# A nanobody on the helical face of a thioesterase domain

The surface covered by this nanobody is the exposed side of a helix, together with the strands and loops that flank it. It belongs to a thioesterase domain-containing protein from Emiliania huxleyi. All structures here are modelled, and every effect on binding is a computational judgement of a predicted interface, with nothing measured.

Target sequence: MPLAGITAVRRLCTAARQYPHTVQLQTRWNDNDAFGHVNNVFYYAFMDDAVNAHLIASGVQQTRFVAESSCRYLAPLQYPQPVEVGMGVTRLGRSSVSYAIGIYSHPANAIAGGPTSGGRELCATGTFVHVYVDGAGRPTPMAECTRAALEAIRMDDGSDA

Starting nanobody: QVQLQESGGGLVQAGGSLRLSCAASGNTDSIAFTGWYRQAPGKEREFVASISRYGIEVYADSVKGRFTISRDNAKNTVYLQMNSLKPEDTAVYYCAVYARKSRRGYDYETYWGQGTQVTVSS

Computed backbone of the complex, before any changes:
């Protein structure tokens, strides 16, 4: 085996970012561009779906706006690859929350046996910032149930301080 | 504007199965999530399962392994297959969708069906 493969495995084992919450999603044929890759705009849709799936399952109904989002594209995705989205809360303020998100592809054989960590590839990293708002769109404190759902997926912000 | 029609409820013996359907009409392109909630007498409405436009499935712990949510995009219909039913599953089941409220893209509005009764006899 080449030494580069051993180095990459050691990096994954010692410094790999782990997300406290993961979801599996399927790419859609219509998200592919003319070159057979998922269009970059849909990476934001994957992040949005993953965050909101957690909130819906947690009973969070409080209105929020996206104040900021970012995506760093590292590798292409293709239909019909399975996709894994990892996410966690890196900062939890009075009215605001920041998420760190990782988007992974899985090879086709992962579908037969379910998700596996052995074959996934990090395709993008991203952030989302929500601000919880009242009926006038002004920042308002999170409800206690909302805060609890977000605390449940708290993670380090990735700094080594 | 999204309208929902639930069907498939009824009376079933413990251990039996039912499949609920939720057909959506109107502005269905705005739907991001479709889910099922249930409300037993004297209890608050609780989450059962949801499926996103990208197929993210989420289940309440109480139904994992017994219930399966699925979607038929051609019919704009979401199904809840309920197996190994228990008397504790007795409730009114509501379909709900989480839809974009406006062109701003980050406002969601929840639309509810009228509910369908599921009764599991022991």
């Amino acid at each position: 085996m080449p030494l580069a493969g051993i180095t990459a495995v050691r990096r994954l084992c010692t410094a790999a970012r782990q997300y406290p919450h993961t979801v599996q999603l399927q790419t859609r044929w219509n998200d592919n561009d003319a070159f057979g890759h998922v269009n970059n705009v849909f990476y934001y849709a994957f992040m949005d779906d993953a965050v909101n799936a957690h909130l819906i399952a947690s009973g969070v109904q409080q209105t929020r706006f996206v104040a900021e989002s970012s995506c760093r594209y590292l590798a292409p995705l293709q239909y019909p690859q399975p996709v894994e989205v990892g996410m966690g809360v890196t900062r939890l303020g009075r009215s605001s929350v920041s998420y760190a998100i990782g988007i992974y592809s899985h090879p086709a054989n992962a579908i037969a046996g379910g998700p596996t960590s052995g074959g996934r590839e990090l395709c993008a990293t991203g952030t989302f910032v929500h601000v919880y708002v009242d009926g006038a769109g002004r920042p308002t404190p999170m409800a206690e149930c909302t805060r609890a759902a977000l605390e449940a997926i708290r993670m380090d912000d990735g700094s080594d301080a | 504007q999204v309208q929902l029609q639930e069907s498939g409820g009824g009376l079933v013996q413990a251990g039996g199965s039912l499949r609920l359907s939720c057909a959506a009409s109107g502005n269905t392109d705005s739907i991001a999530f479709t889910g099922w909630y249930r409300q037993a007498p004297g209890k608050e409405r609780e989450f059962v399962a949801s499926i996103s436009r990208y197929g993210i499935e989420v289940y309440a712990d109480s139904v994992k392994g017994r219930f399966t949510i699925s979607r038929d995009n051609a019919k704009n219909t979401v199904y809840l297959q309920m197996n190994s039913l228990k008397p504790e599953d007795t409730a009114v089941y509501y379909c709900a969708v989480y839809a974009r409220k406006s062109r701003r893209g980050y406002d969601y509005e929840t639309y509810w069906g009228q509910g369908t009764q599921v009764t599991v006899s022991s």

Residues are numbered sequentially along each chain, without an antibody numbering scheme. Each round mutates the baseline, meaning the best design so far, and is compared with it.

## CDR2 and CDR1 against the helix

Round 1 makes the substitution Y54F, which is predicted to underperform the baseline. In CDR2, the binder's Y54 lies against target L25, A45, F46 and D49, hydrogen bonds to R28 and D31, and pairs its backbone with Q26. Phenylalanine keeps much of the packing and reaches F42, but loses those hydrogen bonds and the contact with L25. The hydroxyl probably helps position the ring in this starting design, and tyrosine stays.

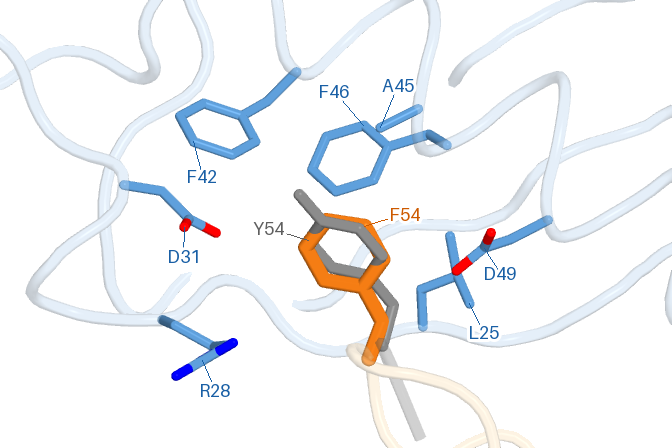
Y54F near target R28, D31, F42 and F46, with the old side chain in gray, the new one in orange and target residues in blue. These views use one predicted model apiece and draw its polar contacts as dashes; the text goes by what most predictions agree on, which may be fewer bonds.

Round 2 introduces I56W, and predicted binding is greatly weakened. The binder's I56 rests among target V23, L25, D49 and A50, where strand meets helix. With tryptophan, the model cannot place the nanobody reliably. The likely reason is that this largely nonpolar recess has too little room for an indole ring.

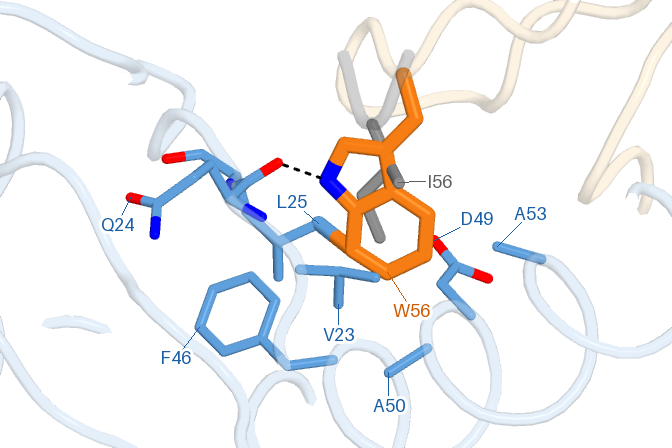
I56W among target V23, L25, D49 and A50.

In round 3, the complex bearing F33E is likely far looser than the baseline. The binder's F33, in CDR1, spreads across target D49, N52, A53 and I56 on the helix, and no dependable binding mode emerges once it is replaced. Glutamate removes a broad nonpolar face and brings a negative charge near D49, either of which could be costly. The starting design remains the baseline.

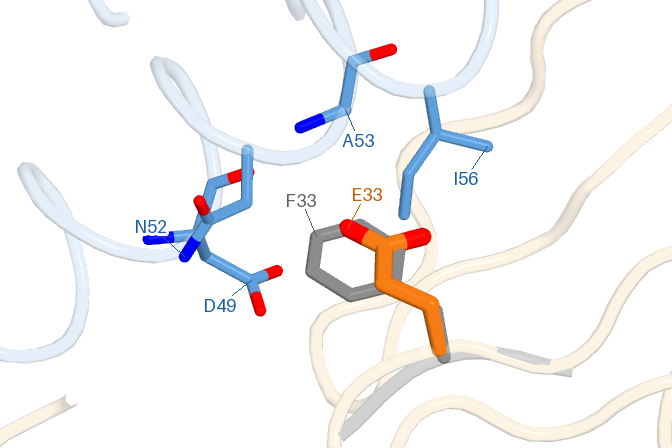
F33E beside target D49, N52, A53 and I56.

## CDR3 and the flanks of the CDR2 loop

Round 4 tests G105S, which is predicted to outperform the baseline. Neither glycine nor serine makes a persistent contact with the target from this CDR3 position in these models, so the contacts do not explain the gain. Serine allows fewer backbone conformations and may steady the loop. G105S is carried forward.

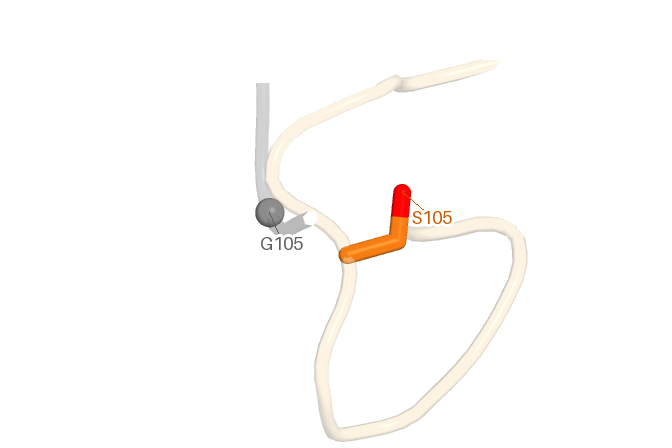
G105S, with no target residue near enough to be drawn.

Round 5 brings V58E, and computed binding improves. The binder's V58 touches target A53 and A57. Glutamate preserves both contacts and adds a hydrogen bond to H21 on a neighboring strand, suggesting that a longer side chain with a polar tip suits this edge. The gain comes even though binder Y54 loses its hydrogen bond to target R28 and binder Y108 loses its bond to D48. V58E joins the baseline.

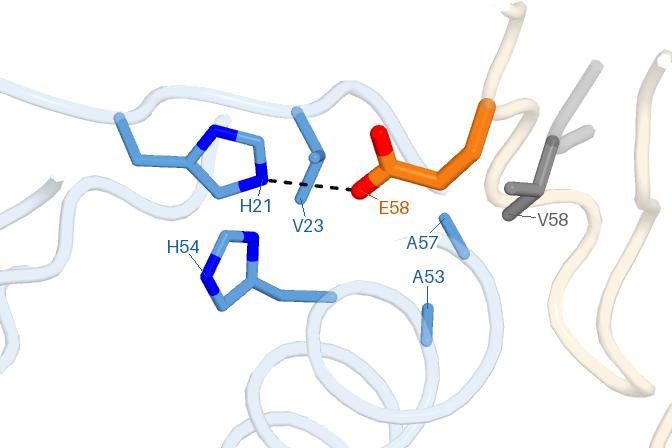
V58E with target H21, V23, A53 and A57.

Round 6 combines I56V, E57M and A99V, and the resulting complex is likely tighter than the baseline. Valine at binder position 56 still meets target V23, L25, D49 and A50, giving up only A53. M57 brushes target V23 and Q24, where glutamate had no lasting contact, while position 99 stays clear of the target in both forms.

Binder Y54 also shifts toward target F42, losing L25 and its hydrogen bonds with Q26 and D31. The polar contacts that seemed useful in round 1 are therefore dispensable in this setting. All three mutations are kept, and none can be credited alone.

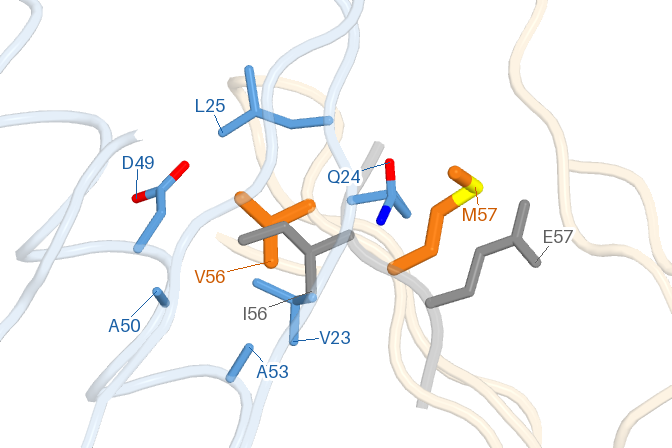
I56V and E57M beside target V23, Q24, L25, D49 and A50.

Round 7 substitutes S52H, which is predicted to fall short of the baseline. The binder's S52 sits close against target D49 and hydrogen bonds to it. Histidine touches D49 and A53 but lacks that bond, although the backbone of binder G55 picks one up. Binder F33 also loses target N52 and A53, and binder Y98 loses target I56. The larger ring appears to disturb its neighbors' fit on the helix, so serine is retained.

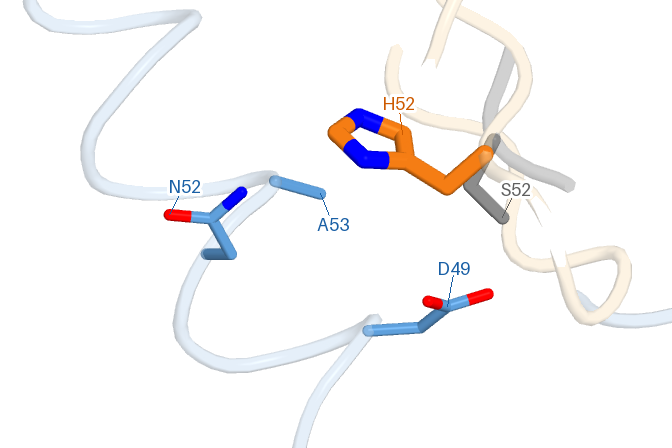
S52H near target D49, N52 and A53.

With V56R in round 8, predicted binding drops sharply. Arginine keeps valine's contacts with target V23 and L25 but loses D49 and A50, so no salt bridge forms with the nearby aspartate. Binder Y54 moves back toward target L25 and Q26, leaving F42 and its backbone bond to D49. Together with the tryptophan result, this suggests a recess suited to compact aliphatic side chains, and valine stays.

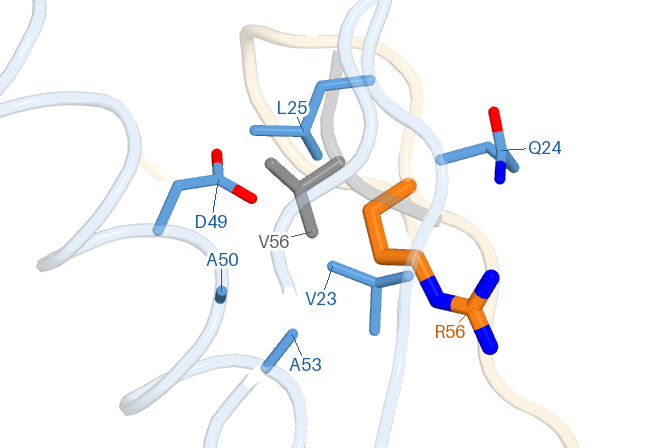
V56R among target V23, L25, D49 and A50.

## Around the helix and the strand beside CDR3

In round 9, the complex bearing Y98W is likely about as tight as the baseline. Tyrosine and tryptophan at this CDR3 position both lean on target I56, and the larger ring finds no additional steady partner. Binder E58 loses its contact with target A57, without evident cost. The baseline keeps tyrosine.

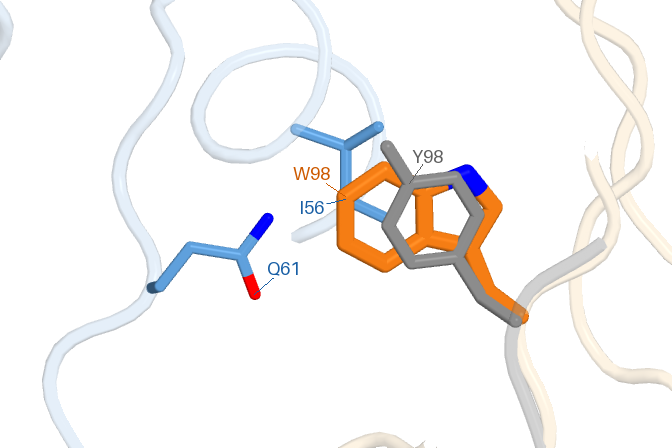
Y98W near target I56 and Q61.

Round 10 makes D107Q, which is predicted to surpass the baseline. The binder's D107 touches target T63, in the loop leading into a strand. Glutamine holds that contact and adds a hydrogen bond to T63. Its extra reach and its amide, which can both donate and accept hydrogen bonds, plausibly suit the threonine, though removal of the charge may also contribute. D107Q is adopted.

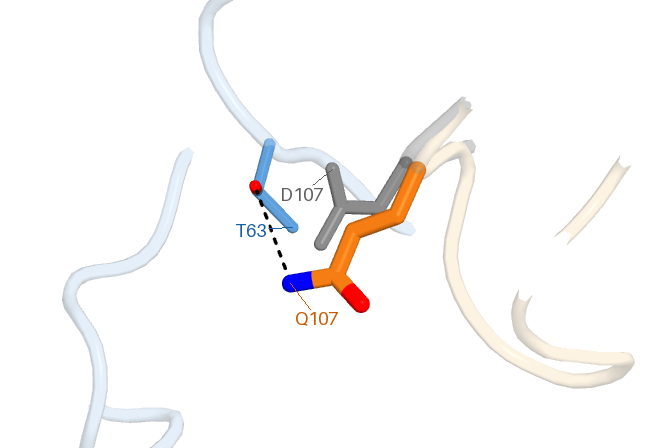
D107Q next to target T63.

Round 11 tries Y98H, and computed binding is essentially unchanged. Histidine meets target I56 just as tyrosine does, while binder E58 slips away from target V23. Three rings of different size and polarity perform similarly at position 98, which suggests an undemanding contact. Tyrosine again remains.

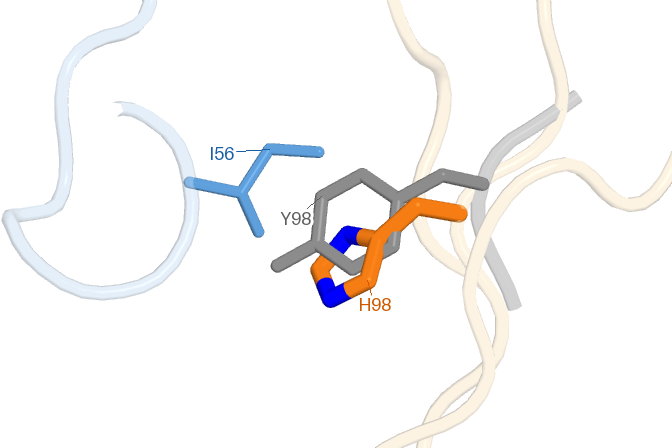
Y98H against target I56.

In round 12, the complex bearing S52Y is likely much looser than the baseline. Tyrosine gives up serine's hydrogen bond to target D49 and lies across D49, N52 and A53. Binder F33 loses those very residues. As with histidine, a ring at position 52 seems to compete with F33 for the same patch of helix, so its new contacts come at a neighbor's expense. Serine stays.

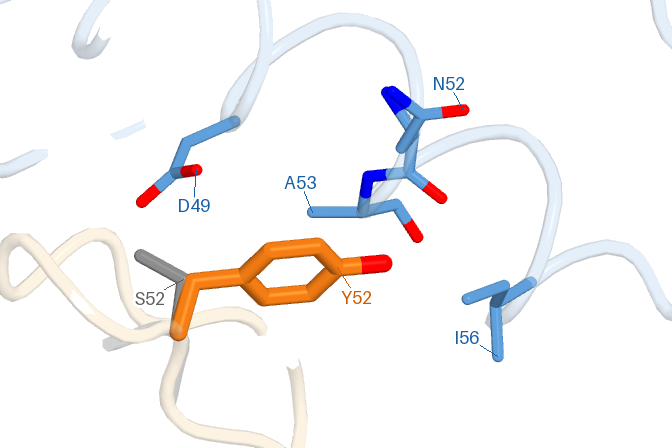
S52Y alongside target D49, N52, A53 and I56.

Round 13 introduces S105T, which is predicted to roughly match the baseline. In the current model the binder's S105 touches target F65, whereas threonine touches T63. Exchanging one peripheral contact for another has little apparent effect, consistent with the idea that either residue restrains the loop more than glycine does. The baseline retains serine.

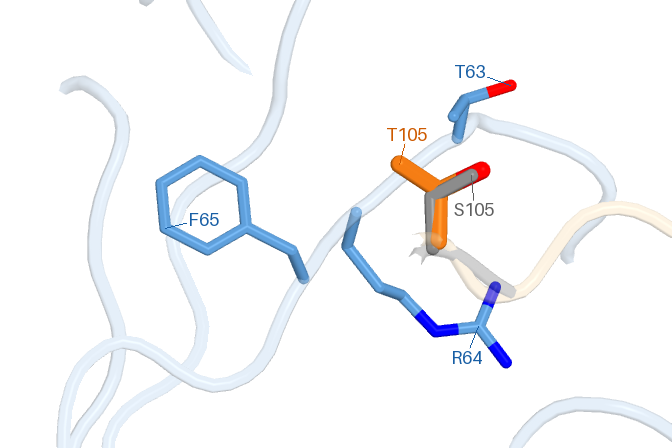
S105T near target T63, R64 and F65.

Round 14 tests Y108V, and predicted binding weakens. The binder's Y108 rests on target I56, while the shorter valine makes no sustained contact. Binder Y106 moves onto target I56 and binder R100 forms a salt bridge with D48, but these gains evidently do not compensate. Across the interface, binder I51 and G55 lose target Q26, and binder M57 loses L25. The tyrosine may help set the angle of the whole nanobody, and it is kept.

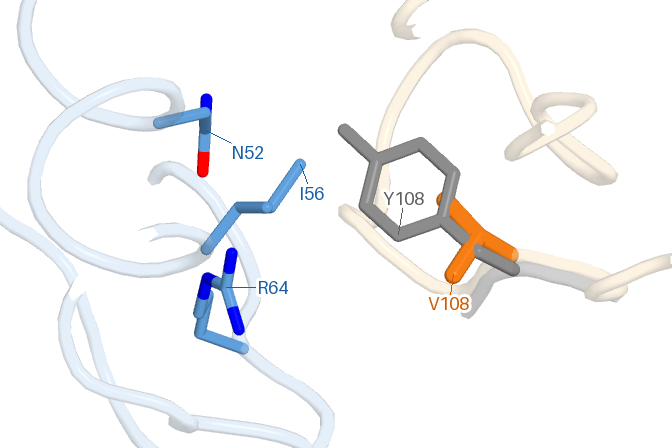
Y108V near target N52, I56 and R64.

Round 15 combines S52N, Y54E and Y106T, and the complex is likely far looser than the baseline. Asparagine at binder position 52 only grazes target D49, without serine's hydrogen bond. Glutamate at position 54 abandons the nonpolar patch of target F42, A45 and F46 and makes only glancing contacts with Q26, R28 and D49.

In CDR3, the baseline's Y106 spans target D48, N52, R64, V66 and H130, hydrogen bonding to D48 and pairing its backbone with R64. Threonine engages R64 alone. Binder F33 also loses target D49, and binder I51 and G55 lose Q26. Each mutation removes plausible support, but their shares of the loss cannot be separated, and none is kept.

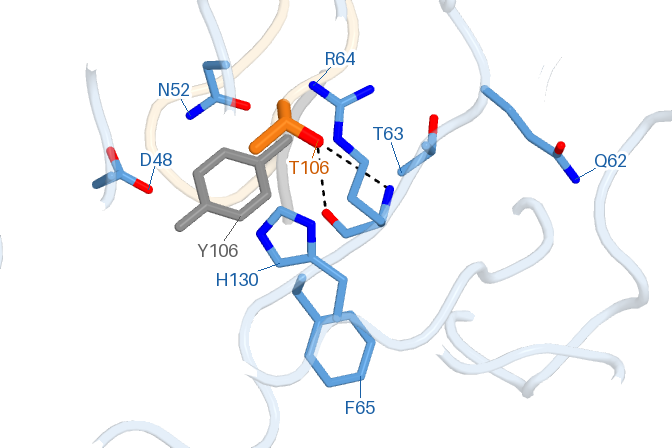
Y106T among target D48, N52, T63, R64 and H130.

## The assembled interface

The best design overall is the one from round 10, carrying I56V, E57M, V58E, A99V, G105S and D107Q. Its interface is modelled with confidence, and it is predicted to bind far better than the starting nanobody.

Final sequence: QVQLQESGGGLVQAGGSLRLSCAASGNTDSIAFTGWYRQAPGKEREFVASISRYGVMEYADSVKGRFTISRDNAKNTVYLQMNSLKPEDTAVYYCAVYVRKSRRSYQYETYWGQGTQVTVSS

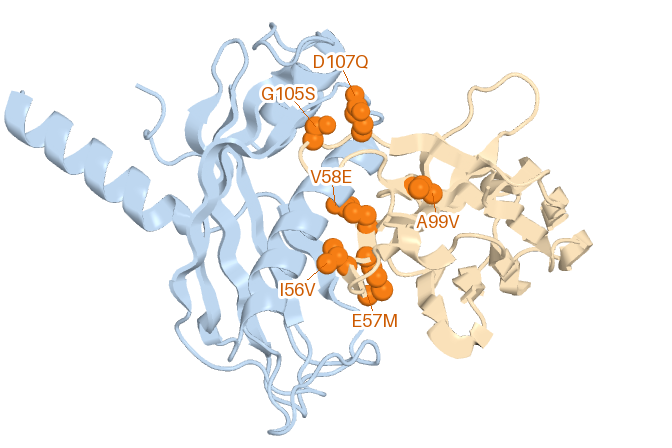
The whole final complex, with the target in pale blue, the binder in pale orange and side chains that differ from the start as orange spheres.

The predictions favor a binder that covers the target helix with aromatic side chains: F33 over target D49, N52, A53 and I56, Y54 against F42, A45 and F46, and Y108 on target I56. Tyrosine does better than phenylalanine at position 54 in the starting design. Binder Y106 bridges helix and strand extensively, although its contribution is never tested alone.

Close to target D49, the models prefer small residues. Serine at binder position 52 supplies a hydrogen bond without crowding F33, and valine or isoleucine at position 56 fits beside target V23 and A50. At the edges they favor longer polar side chains, with binder E58 reaching target H21 and binder Q107 reaching T63. The backbones of binder G55, M57 and Y106 pair with target Q26, Q24 and R64, respectively.

Position 98 accepts each ring tried, and position 105 takes serine or threonine. The changes the predictions advise against are rings at binder position 52, bulky or long charged side chains at 56, an acid in place of F33, and a short side chain in place of Y108.